# Fitting a minibinder to a SpoVT-AbrB domain-containing protein

The site on this SpoVT-AbrB domain-containing protein, from a Planctomycetota bacterium, poses a problem of mixed chemistry. Aromatic rings, aliphatic side chains and prolines lie among charged residues and exposed backbone, spread over helices, strands and loops. A binder has to cover the nonpolar patches while leaving the polar groups with a partner or with water. All structures and binding effects here come from computation, and none is measured.

Target sequence: MLSTHRLSPKNQVTIPRGRALAGSAEVSHLRGLPLMLAKPGTSERFPYVMLLTEPEMQRREQAILNDAGFTGEQKLQAITLLNGRAANMAMDAQNRIVLAQNLIEHLKLSERDVFFVDTNTALQAWNPEHYKRWAGLDEVQPPAIDLDRFLAI

Starting binder, 88 residues: HISFDEFERLVERLLDGEDDSDAVPIMVMLAKALIARLREEGTEESQRMAERLQAALQRAAEELFQERFDEMFRLVRETVRSRRRRRQ

Predicted complex (target, then binder):
Amino acid sequence: MLSTHRLSPKNQVTIPRGRALAGSAEVSHLRGLPLMLAKPGTSERFPYVMLLTEPEMQRREQAILNDAGFTGEQKLQAITLLNGRAANMAMDAQNRIVLAQNLIEHLKLSERDVFFVDTNTALQAWNPEHYKRWAGLDEVQPPAIDLDRFLAI
Amino acid sequence: HISFDEFERLVERLLDGEDDSDAVPIMVMLAKALIARLREEGTEESQRMAERLQAALQRAAEELFQERFDEMFRLVRETVRSRRRRRQ
């Protein structure tokens, strides 16, 4: 699911209920992780937010703890940093949250629109202008693609 | 780093109708490449198809809404399928 929602004057926004929230009527809060994502084929990076349920956050923490490539100390440091950066936002019965101020600043949401991208395990939140640049929606120049080879046309 | 073969297989899955929110950049890239190819060909039919694709791409960029992306993806798939049939 791909949709744009508007922040209220109090920074409230309705969370689209999709695959990331499917099958859980008991979701009472979301964890928000401020992250960066590289534009495909480049080193240019754009800020976005990963929104996770508490079970999904715990699953990702457990994956860190189970990684044999790190010491116990390194794992604890990673978990501590992860939790220290994550915002915790209550969600009401109408699937609304107050978007945390540090996430608003990370996304640079001066225009008050938030673009949501639903994945199977997480919901992403974007500044719409950053998403357009990341996805190439505002580029004029066509890419160099061998259509005969890739598409057989 | 993705190989040519892996990328080609990903493109075929997307053309078959798999929806993946992470694949939006790929479908946008395909739409732009098709528009450029169709405009270069210059036939009346190719120009009409290019205009439809450009309008769908523009609406998706302006509205950032599922139905606009679905419309653009549908036109990409239809364009490829139609041209593949003509080559056979």

In the starting model, helix 2 of the binder runs along the target from Y131 to D148, and helix 1 rests on target R149 and F150. The binder loop between helices 3 and 4 lies near the target's N-terminus, and helix 4 reaches its C-terminus. Each variant is made from the best design so far and compared with it. Mutations always refer to the binder.

## Helix 2 and the loop after helix 3

D22L/A33I is predicted to leave the binder's hold on the target tighter than in the starting design. Both positions are in helix 2. D22 only grazes the target, whereas L22 packs against target W134. I33 keeps the alanine's contact with target L147, and its larger side chain plausibly fills that nonpolar surface better. The pose also shifts: binder D20 gains a salt bridge to target R19 and binder G17 a backbone hydrogen bond to target N120, while binder S21, L30 and A36 lose contacts. Neither mutation can be credited alone, and both are carried forward.

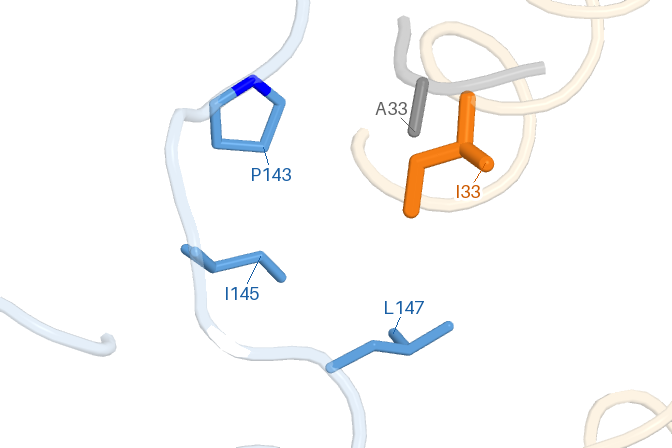
A33I beside target P143, I145 and L147, with the old side chain in gray, the new one in orange and target residues in blue. These views use one predicted model apiece and draw its polar contacts as dashes; a bond that most other predictions lack is treated as absent in the text.

Introduced into this binder, K32R/R37I is a neutral change for predicted binding. In helix 2, K32 hydrogen-bonds to the backbone of target G136 and packs on P142. Arginine keeps both and also reaches the backbone of target L137 and E139. R37 only brushes target L147, and I37 finds no lasting partner. The added hydrogen bonds may do little more than replace those made with water. The pair is not kept.

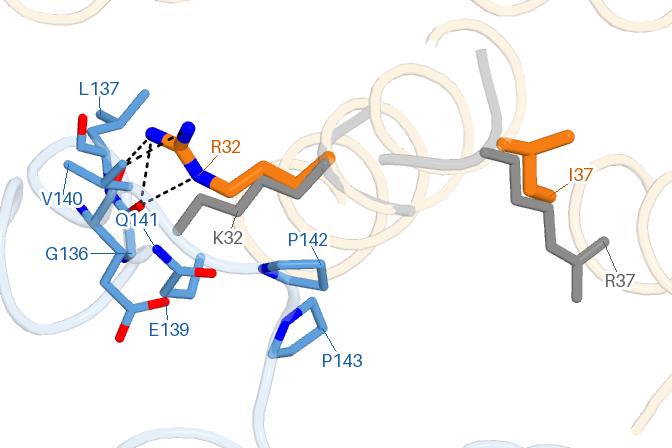
K32R/R37I beside the target stretch from G136 to P143.

Computed binding after L22A/V28A is about the same. Shortening these helix 2 side chains removes the packing of position 22 on target W134 and most of that of position 28 on target G136 and L137. Elsewhere, binder V24 picks up target L137, binder E8 meets target F150, and the salt bridge to target R19 passes from binder D20 to D19. These gains may offset the losses. L22 and V28 stay.

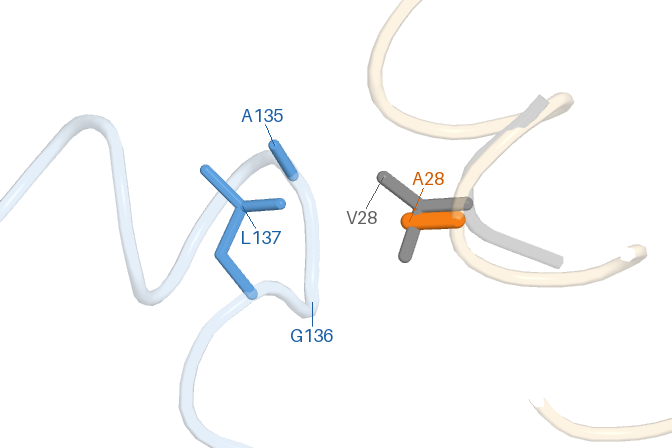
V28A beside target A135, G136 and L137.

M29K/L64M leaves the modelled hold looser than in the best design so far. M29, in helix 2, packs on target P143, while lysine lies against F150 in a shifted pose. In the loop after helix 3, M64 keeps the leucine's contacts with target F115, P128 and K132, adding Y131 and a backbone hydrogen bond to T4. Binder G17 and D20, however, lose hydrogen bonds to target N120. A charge on a nonpolar patch is a plausible cost, though the two effects cannot be separated. Both mutations are dropped.

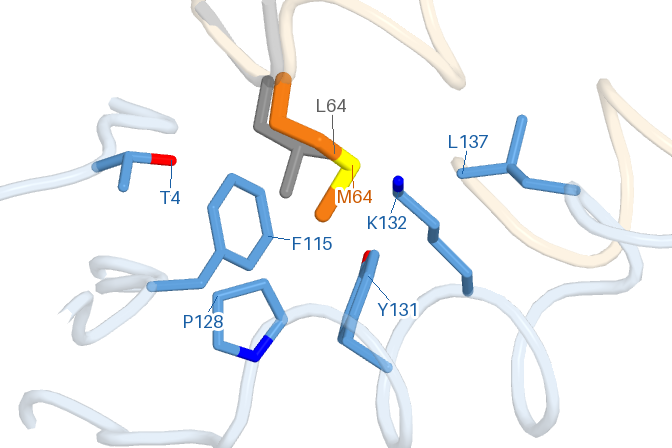
L64M among target T4, F115, P128, Y131, K132 and L137.

In this binder, K32L/A61H is a predicted improvement for binding. L32 gives up the lysine's hydrogen bond to target G136 and packs along E139, V140 and P142. In helix 3, H61 keeps the alanine's backbone hydrogen bond to target K132 and its contact with L137, and now also packs on K132 and D138. Binder A36 regains target P142. Broader coverage of this loop probably outweighs the lost hydrogen bond, though the credit belongs to the pair. This variant becomes the best design so far.

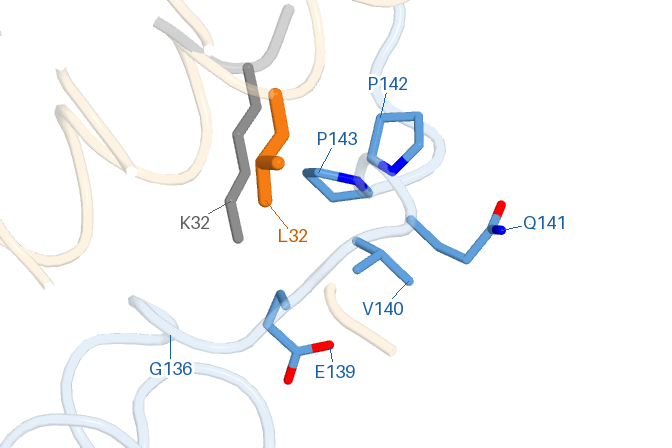
K32L beside target G136 and the stretch from E139 to P143.

## The loop after helix 1 and nearby helix positions

Predicted binding after D19Y/M29L is much weaker. D19, in the loop before helix 2, lightly touches target N120, and tyrosine makes no stable contact. L29 leaves target P143 for P40 and W134, the pose shifts, and binder L32 loses target V140. Branched leucine may not fit where flexible methionine does. The variant is set aside.

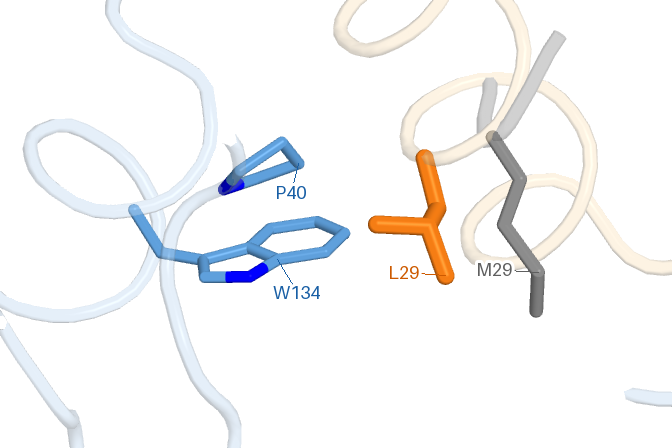
M29L near target P40 and W134, with the old binder laid onto the new pose.

D19Y/S21P is expected to loosen the binder's hold. Y19 merely skims target L2. Near the start of helix 2, S21 packs on target T119, whereas proline packs on V117. Proline restricts the backbone and tyrosine removes a charge from a loop near target R19, so either could disturb this polar corner. Neither is kept.

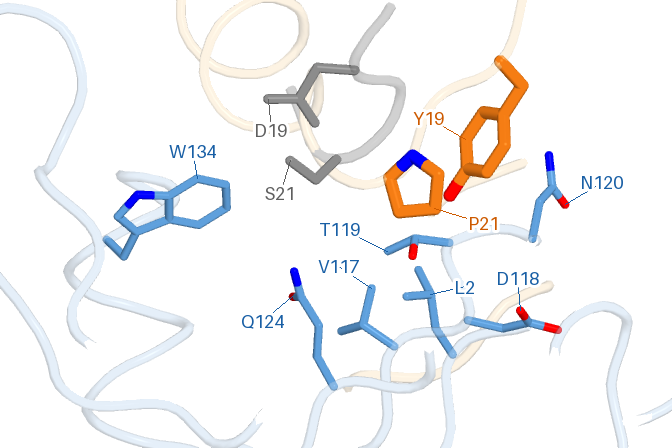
D19Y/S21P with target L2, V117 to N120, Q124 and W134.

Introduced together, L14I/D19Y is a large setback for computed binding. Position 14, in helix 1, has no steady contact with the target as either residue. Y19 grazes target L2, V117 and D118 without settling. Binder S21 loses target T119, and distant binder R84 loses its hydrogen bond to the backbone of target L151. These changes do not readily explain so large a drop, and the pair is discarded.

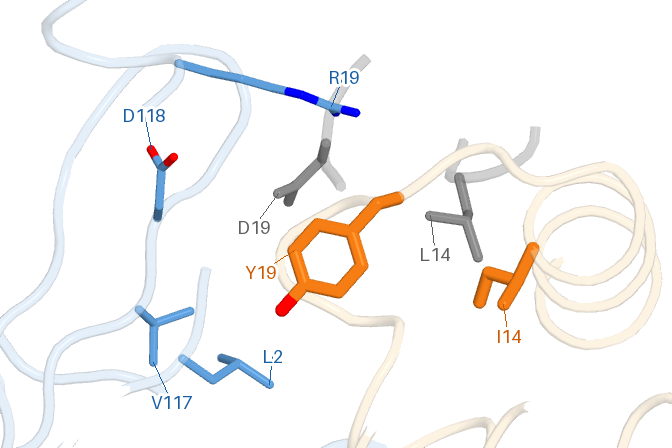
L14I/D19Y with target L2, R19, V117 and D118, the old binder laid onto the new pose.

Modelled binding after D16A/D19Y is much weaker. The variant has no reliable placement on the target, so its contacts cannot be read. D16, in helix 1, has no lasting target partner to lose. Every variant carrying D19Y fares worse, which suggests that tyrosine suits this loop poorly, although it is never tried alone. Both aspartates stay.

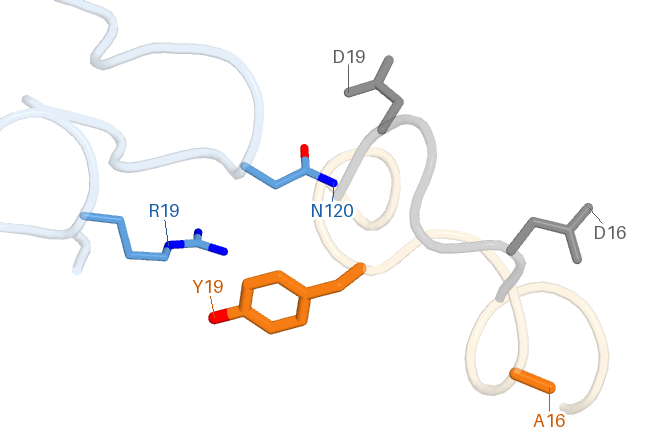
D16A/D19Y near target R19 and N120, with the variant laid onto the earlier design's pose.

I26A/M29L leaves the predicted hold far looser. No trustworthy complex emerges for this helix 2 pair. I26 does not steadily touch the target, so it may instead support the binder's own fold, while M29L replaces the side chain resting on target P143. The variant is not adopted.

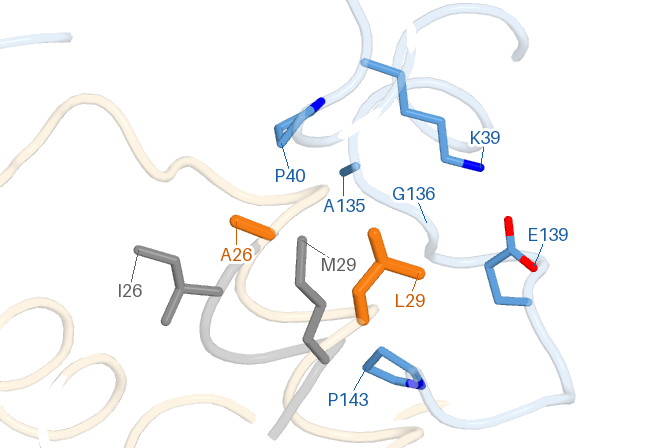
I26A/M29L with target K39, P40, A135, G136, E139 and P143, the variant laid onto the earlier design's pose.

For this binder, D20S/M29L is a major predicted setback. Again the binder cannot be placed with confidence. D20, at the start of helix 2, forms the salt bridge to target R19, packs on T119 and hydrogen-bonds with N120, and serine cannot supply its charge. Yet M29L does badly with every partner mutation, so the cost of D20S itself is unclear. Neither is retained.

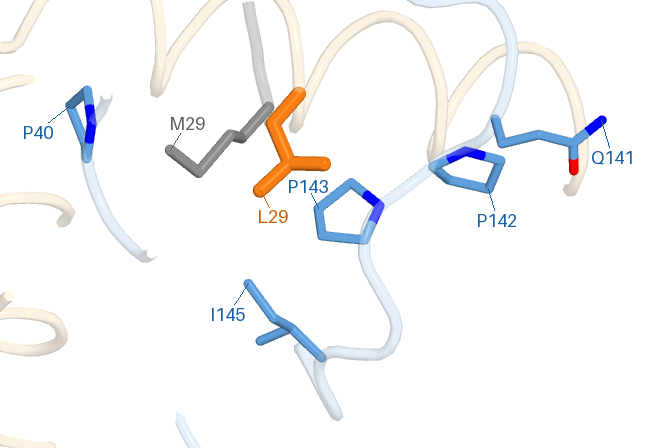
M29L with target P40, Q141 to P143 and I145, the variant laid onto the earlier design's pose.

## Helix 1 and the loop after helix 3

Computed binding after L10A/I26A is far weaker. L10, in helix 1, packs on target P40. In the variant's shifted pose, A10 only brushes target L147, D148 and L151, and A26 meets F150. Binder F4 loses target F150, and binder I33 loses target L147. Trimming two large nonpolar side chains may change how helices 1 and 2 sit together. The pair is dropped.

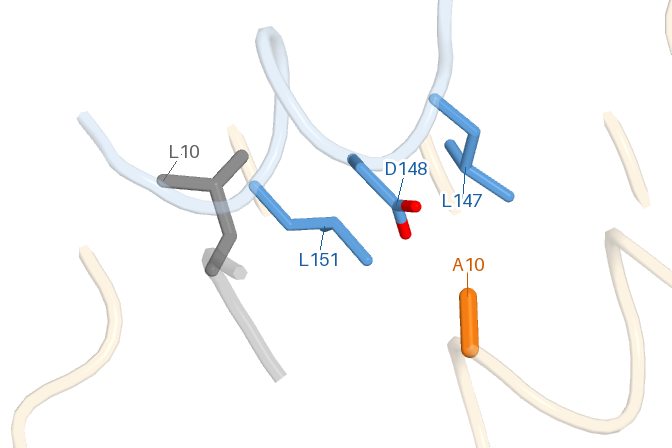
L10A near target L147, D148 and L151, with the old binder laid onto the new pose.

V11I/L64I is predicted to loosen the hold greatly. The variant yields no dependable pose. V11, in helix 1, is at the fringe of target F150, while L64 nests among target F115, P128 and K132 and makes a backbone hydrogen bond to T4. Isoleucine branches closer to the backbone and may fit that pocket poorly, though extra bulk at position 11 could also matter. V11 and L64 remain.

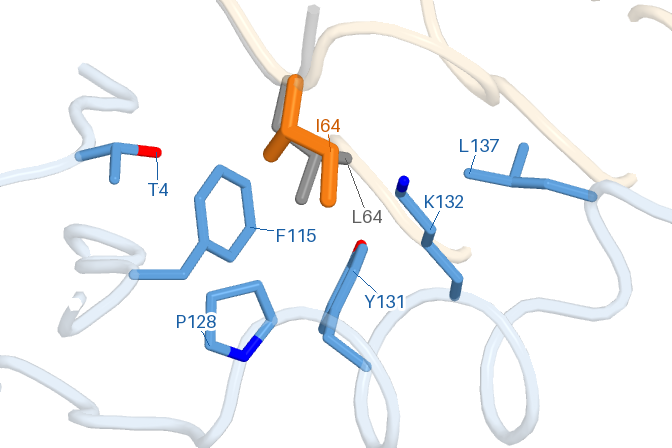
L64I with target T4, F115, P128, Y131, K132 and L137.

Introduced into this design, M29F/L64M is a severe setback for modelled binding. How it would sit on the target is uncertain. A rigid ring may crowd the space beside target P143, which would fit the poor showing of the other replacements for M29. L64M, however, also appears only in variants that do worse. Neither is carried forward.

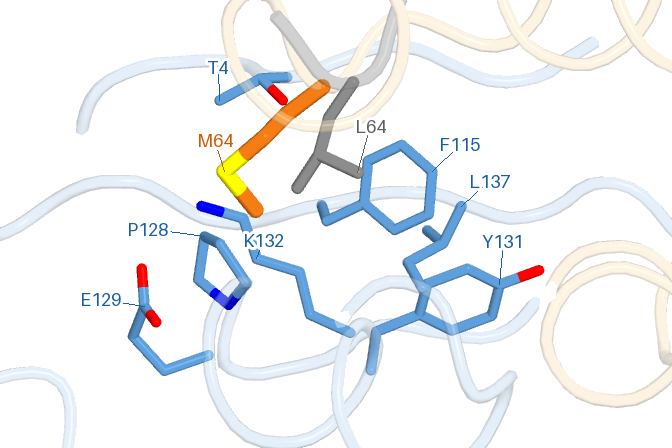
L64M with target T4, F115, P128, E129, Y131, K132 and L137, the variant laid onto the earlier design's pose.

Binding after F7H/L22S is expected to be much weaker. No convincing complex forms in the model. F7, in helix 1, packs on target I145 and F150, a nonpolar surface that probably suits polar histidine less well. L22 only skims target P40 in the best design so far, and alanine there was tolerated in an earlier pair. Suspicion therefore leans toward F7H, and both mutations are set aside.

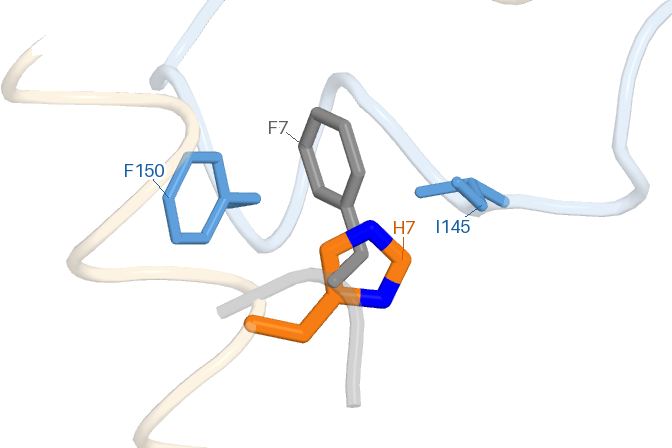
F7H near target I145 and F150, with the variant laid onto the earlier design's pose.

F4V/E6L leaves the computed hold looser. In helix 1, F4 packs on target R149 and F150, and the shorter valine keeps neither contact. E6 grazes target G41, and leucine finds no partner. Binder L34 gains target I153, but this apparently does not make up for the lost aromatic packing. The pair is not kept.

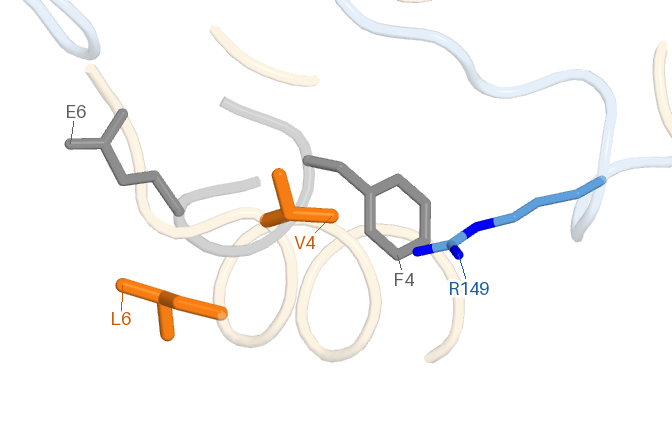
F4V/E6L with target R149, the old binder laid onto the new pose.

## The two ends of the target chain

In this binder, I33R/Q66F is a large predicted setback for binding. I33 packs on target P143, I145 and L147. Arginine keeps L147, reaches P142 and L151 and forms a salt bridge to D148, but leaves P143 and I145. At the start of helix 4, F66 preserves the backbone pairing with target L2 but loses the glutamine's side-chain hydrogen bonds to the backbone of M1 and L2. Binder F4 and R84 also lose contacts, while binder E8, L30 and L34 gain some. Each mutation seems to put the wrong polarity against its patch, and both are discarded.

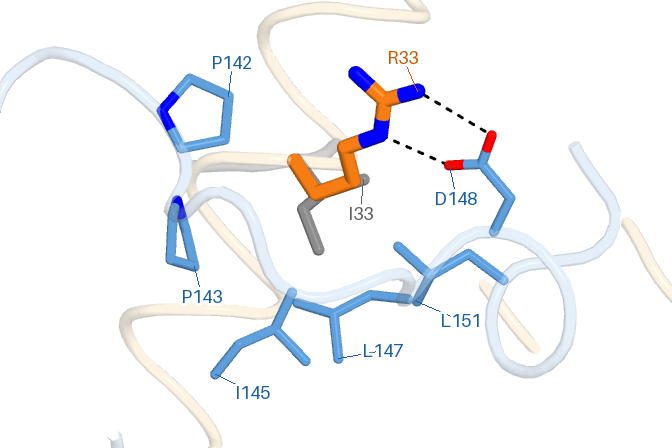
I33R beside target P142, P143, I145, L147, D148 and L151.

Predicted binding after R37Q/L64S is far weaker. R37, in helix 2, forms a salt bridge to target D148 in the best design so far, and neutral glutamine hardly touches it. S64 makes only glancing contact with target T4, F115 and K132, and nearby binder Q66 loses its backbone pairing with target L2. Since R37I was tolerated earlier, albeit without that salt bridge to lose, the emptied pocket at position 64 seems the likelier cause. Neither mutation is kept.

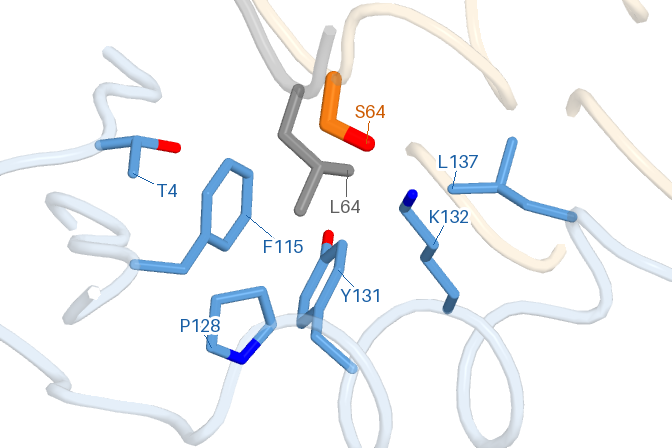
L64S with target T4, F115, P128, Y131, K132 and L137.

## The whole interface

The best design overall carries D22L/K32L/A33I/A61H. It is predicted to bind far better than the starting design, and its interface is modelled with confidence.

Final sequence: HISFDEFERLVERLLDGEDDSLAVPIMVMLALILIARLREEGTEESQRMAERLQAALQRAHEELFQERFDEMFRLVRETVRSRRRRRQ

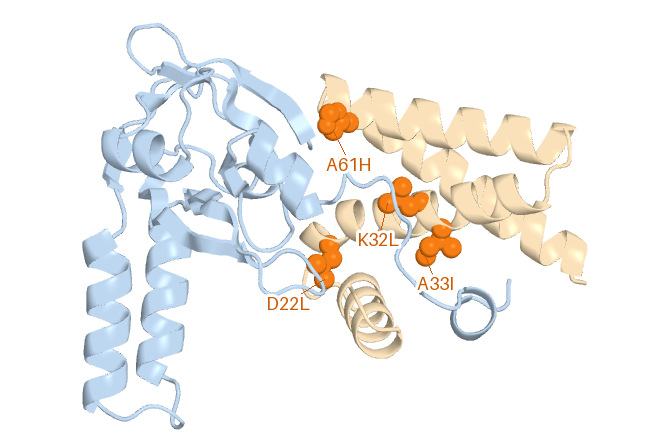
The final complex, with the target in pale blue, the binder in pale orange and side chains that differ from the start as orange spheres.

Because the mutations come in pairs, the preference at any single position is an inference. The predictions favor nonpolar coverage of the target's long loop and the helix after it: binder L32 along target E139 to P142, flexible M29 on P143, and I33 on P143, I145 and L147. They also favor the aromatic rings of binder F4 and F7 around target F150, binder H61 against target K132, L137 and D138, and binder L64 in the pocket of target F115, P128 and K132.

At the edges, the favored design keeps polar partners: binder D20 for target R19 and N120, and binder Q66 for the target's N-terminal backbone. Positions 22, 28 and 37 appear more forgiving. The predictions argue against tyrosine at 19, the tested replacements for M29 and L64, charge at 33, and smaller or more polar side chains at 4 and 7. They also caution against trimming L10 and I26, which may hold the binder's helices in place.